# Fitting a nanobody to a strand and a hydrophobic patch

An exposed β-strand poses two chemical problems at once. Its backbone needs precisely aligned hydrogen-bond partners, while the side chains around it need neighbors of matching shape. The target here, a putative transcriptional regulator from Enterobacteriaceae, offers such a strand beside helices bearing hydrophobic residues.

Target sequence: MTIYLINSTHTYNDKTNELKNIKTGKMIKIAAMRIKCLEYMLNHAQQEIIYKKQLTNELWGERSQFISDANLTQILYLLRRDLKGFGLSQFFPRCLELVLK

Starting nanobody: EVQLLESGGGEVQPGGSLRLSCAASGFALSTSILSWYRQAPGKQREWVSTILESGSTVYAESVKGRFTISRDNAKNTLYLQMSSLRAEDTAVYYCATLRIRIGWVILQTGAEYWGQGTLVTVKP

In silico complex, binder last:
Amino acid sequence: MTIYLINSTHTYNDKTNELKNIKTGKMIKIAAMRIKCLEYMLNHAQQEIIYKKQLTNELWGERSQFISDANLTQILYLLRRDLKGFGLSQFFPRCLELVLK
Amino acid sequence: EVQLLESGGGEVQPGGSLRLSCAASGFALSTSILSWYRQAPGKQREWVSTILESGSTVYAESVKGRFTISRDNAKNTLYLQMSSLRAEDTAVYYCATLRIRIGWVILQTGAEYWGQGTLVTVKP
């Protein structure tokens, strides 16, 4: 079990898949494939750019050759929406920047 | 030079209380993220609680409602008030500083500087 402390304001628990605002106590659960995407971003947050091919390979593995750009775009949109609604829109590189390459 | 020194450990009956202290030198607590960890014999070290620069606190589920982390910035001292102690709370308790990398840190493994530890024994 790993607990990430994000921006000194939120925690993410990778066992329960819950993102928590420390001050308010409010929590949301991050759904399935968005969990993988979130964890990839947390593990690569020090990079300025996350490349589309690397992210797609992480999310789908060998099946990535069958995954359309629309599938990735949908996951990124949903994750960004979850984070924005929970006060973390500024934490990660913007999704457009993540998929430039 | 960063130094952390824990004190206040000892033997206590089940249901009892103890207050641990961690005296810090070489840095100001007010600008740091600080945590308590514990290690029982034969177990991996586990995270107990964290206090942020803002004063906000986070607790492991196993201690929530029983332990309170706090600090006194004027005395440069971190505290852990433990109550309703149980046999499973028997451990060496460590205070530590955390290092943030680009906006996040892992609570379980992110500690940079550690104290020497203070033993808490909850009698059977």

All structures and outcomes here are computed predictions, with no experimental check. Residues are numbered sequentially along each chain, not by an antibody scheme.

At the start, the nanobody's CDR3 loop runs along the strand, with G103, V105 and L107 forming backbone hydrogen bonds to target N7, L5 and I3. CDR2 sits near target S8 and I22. Each round changes the running best, which is replaced only when a variant improves on it.

## Round 1: W104→F

In CDR3, W104 lies against target Y4, I6, L42, A45 and F91. Changing it to phenylalanine is predicted to be very helpful, and F104 joins the running best. The smaller ring still meets Y4, I6 and L42, and may fit this hydrophobic patch with less strain on the loop.

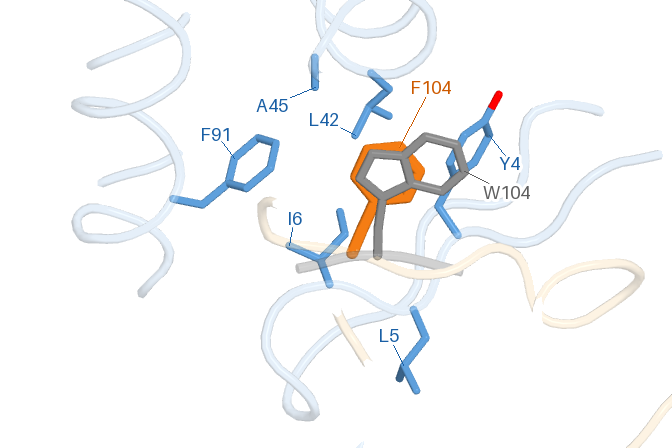
W104→F, old side chain in gray and new in orange, with target Y4, I6, L42, A45 and F91 in blue. In every panel, a dashed line is a polar contact in that particular model; only those that persist from model to model count as bonds in the text.

## Round 2: L107→I

Isoleucine replaces L107, whose side chain rests on target I3 and L5. The change is predicted to be very harmful, and the nanobody can no longer be placed reliably. Since the two residues are isomers, shape probably matters here as well as hydrophobicity.

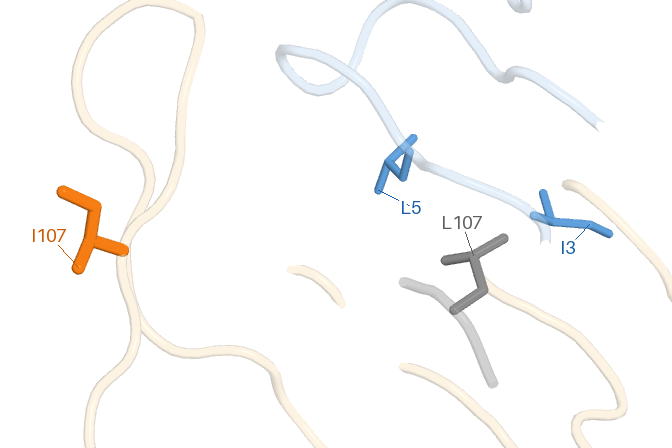
L107→I overlaid on the earlier pose, with target I3 and L5.

## Round 3: I106→F

Next door, I106 touches target T2 and Y4. A phenylalanine here is predicted to be very harmful. The binding arrangement becomes uncertain, perhaps because the ring is too bulky to lie beside the paired strands.

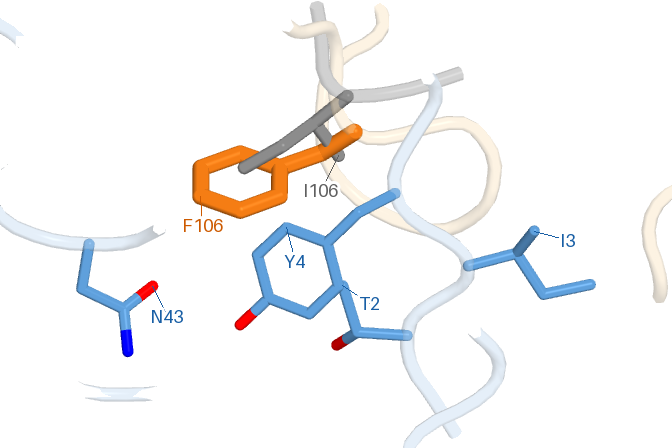
I106→F with target T2, I3, Y4 and N43.

## Round 4: F104→K

Lysine takes the place of F104, the ring against target Y4, I6 and L42. The predicted effect is very harmful, with no well-defined complex. A likely cause is the cost of burying a charge among nonpolar side chains.

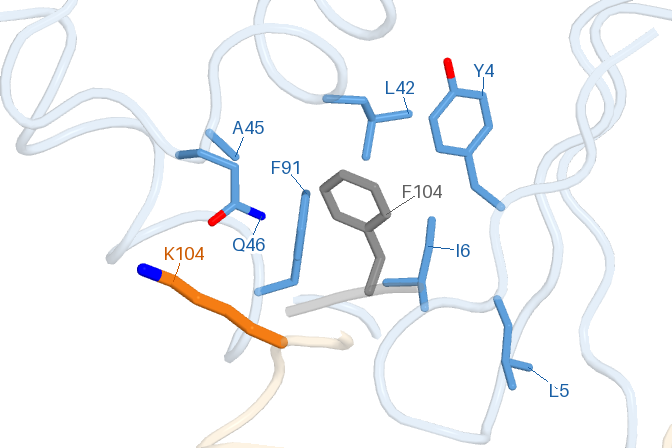
F104→K overlaid on the earlier pose, with target Y4, I6, L42 and F91.

## Round 5: E53→R

In CDR2, E53 forms a hydrogen bond with target S8. Reversing its charge with arginine is predicted to be harmful. R53 finds no lasting partner, plausibly because its side chain cannot accept a hydrogen bond from serine as glutamate can.

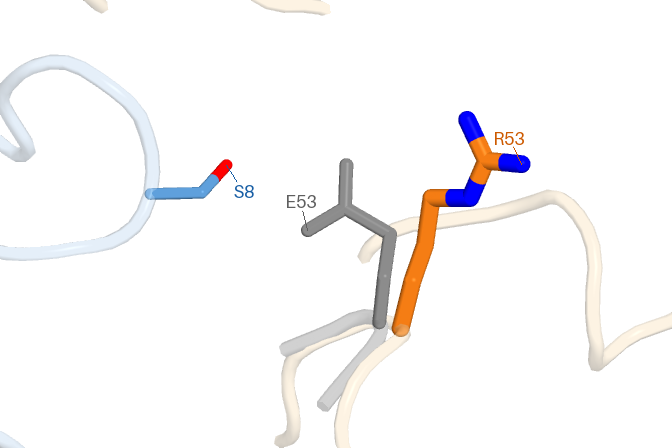
E53→R beside target S8.

## Round 6: L107→H

This change puts histidine where L107 covers target I3 and L5. It is predicted to be very harmful, leaving the nanobody's position unresolved. A flat, polar ring seems a poor match for these aliphatic side chains.

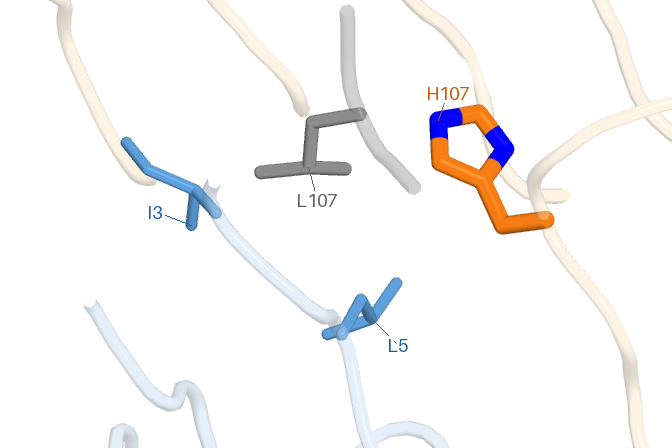
L107→H overlaid on the earlier pose, with target I3 and L5.

## Round 7: E53→Y

Tyrosine replaces E53, the hydrogen-bond partner of target S8, and is predicted to be harmful. Y53 only grazes S8, and binder L52 loses its own contact there. The ring probably cannot bring its hydroxyl to where the carboxylate sits.

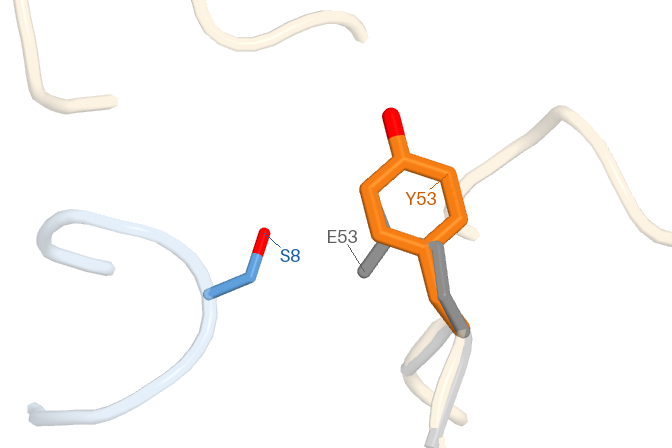
E53→Y beside target S8.

## Round 8: Q108→V

In CDR3, Q108 leans on target T2 and I3 and hydrogen-bonds to the I3 backbone. Valine in its place is predicted to be very harmful. No dependable binding mode emerges, perhaps because the short, nonpolar side chain cannot make that bond.

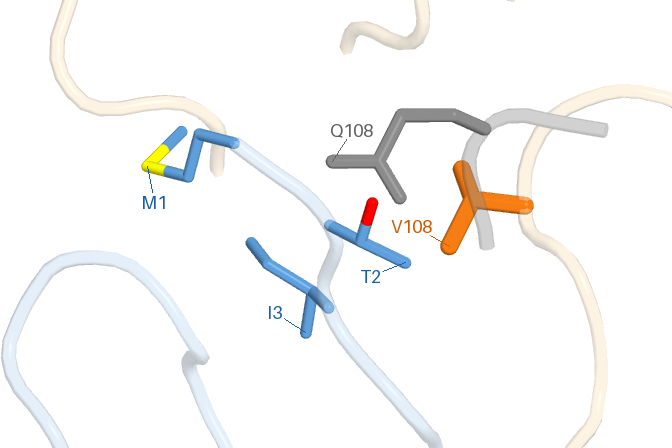
Q108→V overlaid on the earlier pose, with target M1, T2 and I3.

## Round 9: I100→W

Earlier in CDR3, I100 contacts target L5, N7 and S8. Enlarging it to tryptophan is predicted to be very harmful. W100 touches the same residues, but binder E53 loses its hydrogen bond to S8, suggesting that the large ring crowds its neighbors.

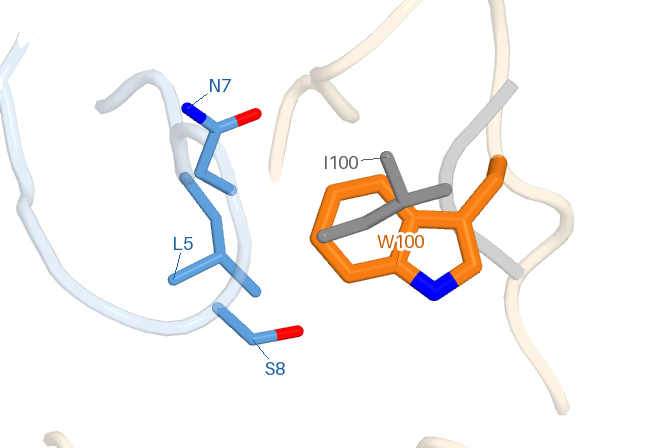
I100→W with target L5, N7 and S8.

## Round 10: G103→Y

G103, whose backbone pairs with target N7, becomes tyrosine. This is predicted to be harmful, although the backbone bond survives and the ring reaches target A45 and F91. The contacts do not explain the result; the loop may depend on glycine's flexibility.

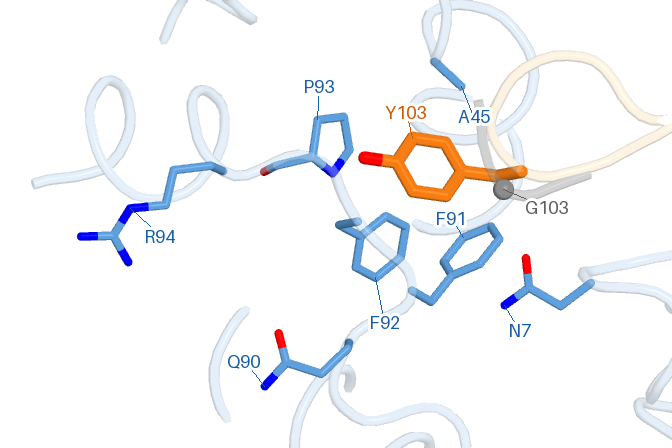
G103→Y with target N7, A45, F91 and R94.

## Round 11: L107→W

Tryptophan stands in for L107 over target I3 and L5, a change predicted to be very harmful. The modelled complex is unreliable. Together with isoleucine and histidine, this points to a space closely matched to leucine.

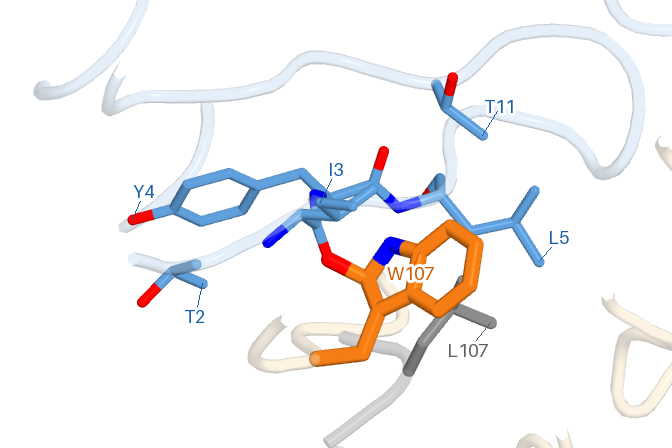
L107→W with target I3, Y4, L5 and T11.

## Round 12: I106→V

Valine trims a carbon from I106, which lies along target T2 and Y4. The change is predicted to be harmless but brings no gain, so the running best keeps I106. V106 touches both residues, suggesting that the extra carbon contributes little.

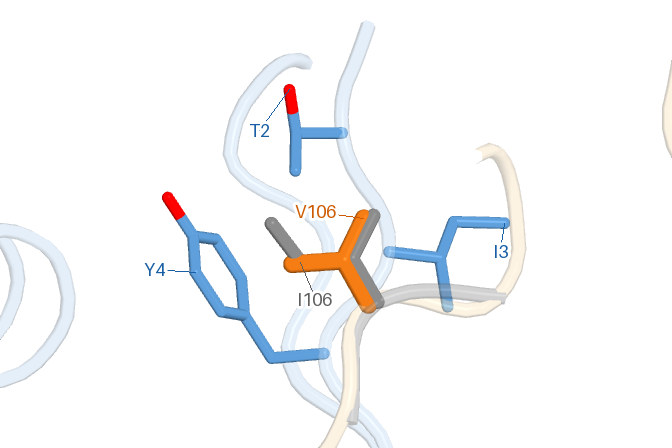
I106→V with target T2, I3 and Y4.

## Round 13: E53→L

E53, bonded to target S8, becomes leucine. The prediction is that this is harmful, with L53 making no consistent target contact. Like arginine and tyrosine, leucine loses the hydrogen bond, which is the likely shared cause.

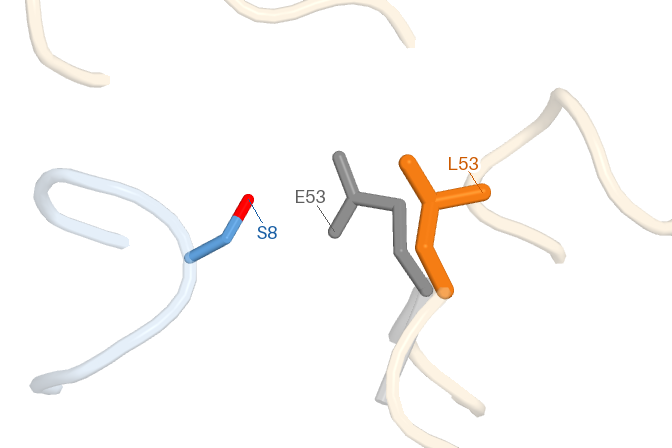
E53→L beside target S8.

## Round 14: Q108→L

Leucine replaces Q108, which touches target T2 and bonds to the I3 backbone. This is predicted to be very harmful, and the nanobody has no clear placement. Leucine is closer to glutamine's size than valine is, so the missing amide looks more important than length.

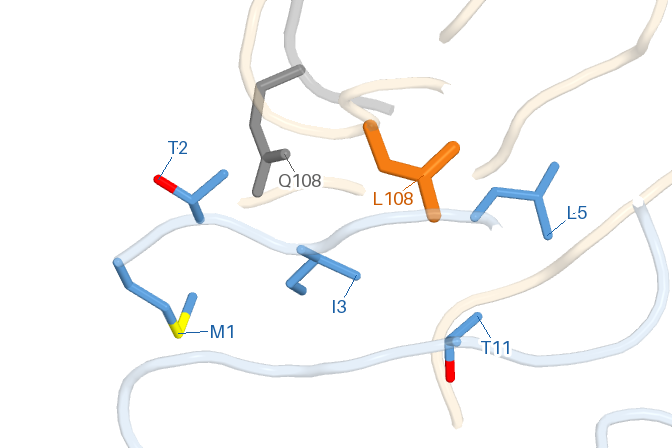
Q108→L with target M1, T2, I3, L5 and T11.

## Round 15: L52→V

In CDR2, L52 sits against target L5, S8 and I22. Shortening it to valine is predicted to be helpful, and V52 enters the running best. It keeps those partners, while binder S56 gains contact with I22 and binder I100 loses contact with L5. The smaller side chain may let CDR2 settle closer.

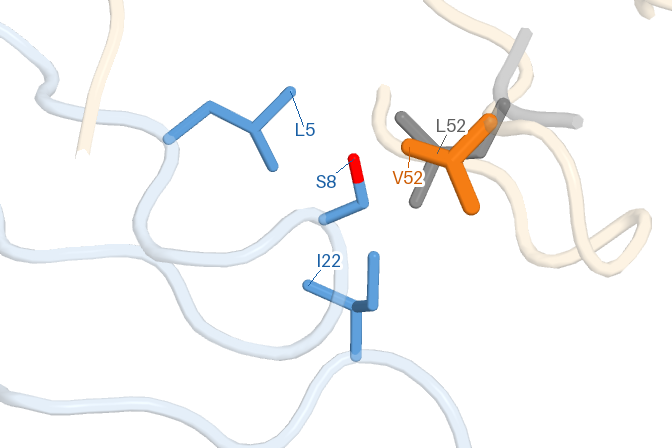
L52→V with target L5, S8 and I22.

## Round 16: Q108→Y

Q108 now hydrogen-bonds to the backbones of target M1 and I3 and still touches T2. Swapping in tyrosine is predicted to be harmful. Y108 rests against M1 and I3 without the hydrogen bonds, and ring contact apparently does not make up for them.

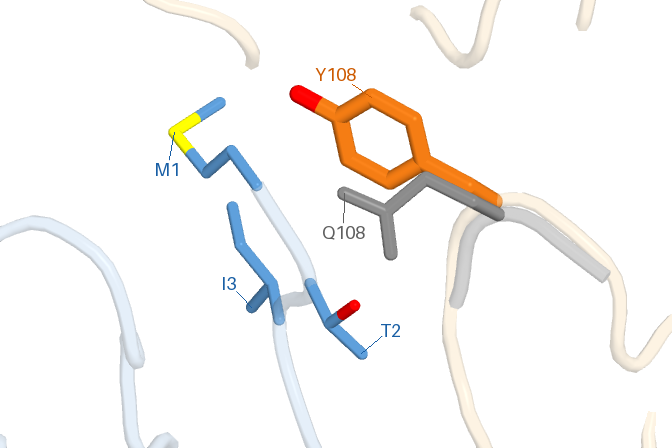
Q108→Y with target M1, T2 and I3.

## Round 17: I100→L and I106→N

Leucine replaces I100 beside target N7 and S8, while asparagine replaces I106 beside target T2 and Y4. The pair is predicted to be helpful, and both changes are kept. L100 touches L5 and N7, and N106 touches only Y4.

Contacts shift elsewhere too. Binder R101 and F104 gain backbone hydrogen bonds to target Q46, and binder I102 trades target A45 for L98. Binder Q108 gives up its T2 contact and its bond to I3. The loop may be leaning toward the helices, but neither change can be credited alone.

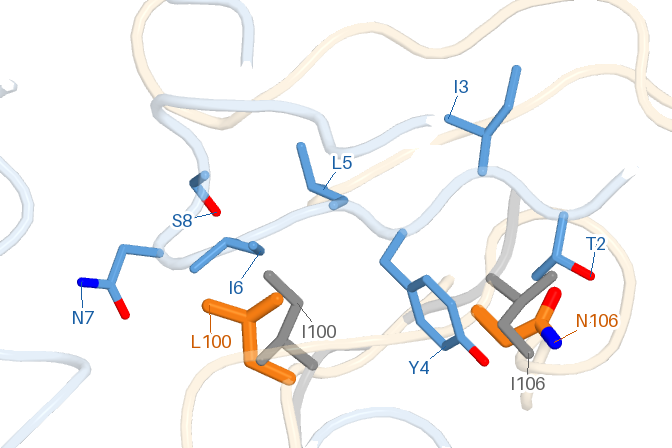
I100→L and I106→N with target residues T2 through S8.

## What this target wants from a binder

The overall best carries L52→V, I100→L, W104→F and I106→N. It is predicted to be far better than the start, with a confidently modelled interface.

Final nanobody: EVQLLESGGGEVQPGGSLRLSCAASGFALSTSILSWYRQAPGKQREWVSTIVESGSTVYAESVKGRFTISRDNAKNTLYLQMSSLRAEDTAVYYCATLRLRIGFVNLQTGAEYWGQGTLVTVKP

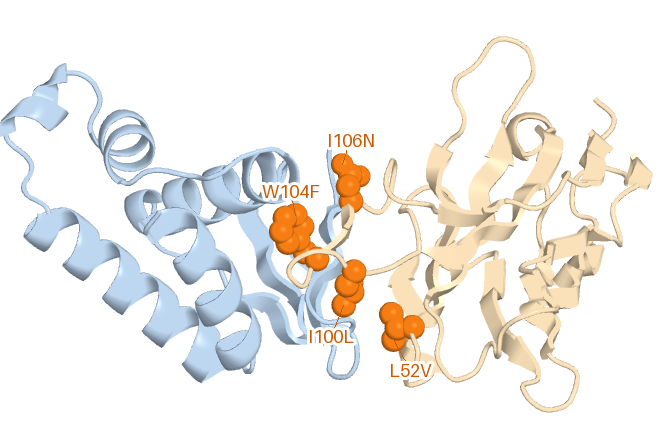
The final complex, with the target in pale blue, the binder in pale orange and side chains that differ from the start as orange spheres.

The predictions favor a CDR3 that pairs with the target strand through the backbones of binder positions 103, 105 and 107. They prefer glycine to tyrosine at 103, and leucine at 107, over target I3 and L5, to every alternative tried. At binder position 104, phenylalanine suits the patch around target Y4, I6 and L42 far better than tryptophan or lysine.

In CDR2, they favor a compact valine at 52 and a glutamate at 53 to bond with target S8. Glutamine is preferred at binder position 108 while it bonds to the target backbone, though it is not among the final design's main contacts.

Binder position 106 accepts valine, or asparagine when paired with leucine at 100. The predictions argue against bulky rings at 100, 106 and 107, against charge in the hydrophobic patch, and against trading a hydrogen bond for a merely hydrophobic side chain.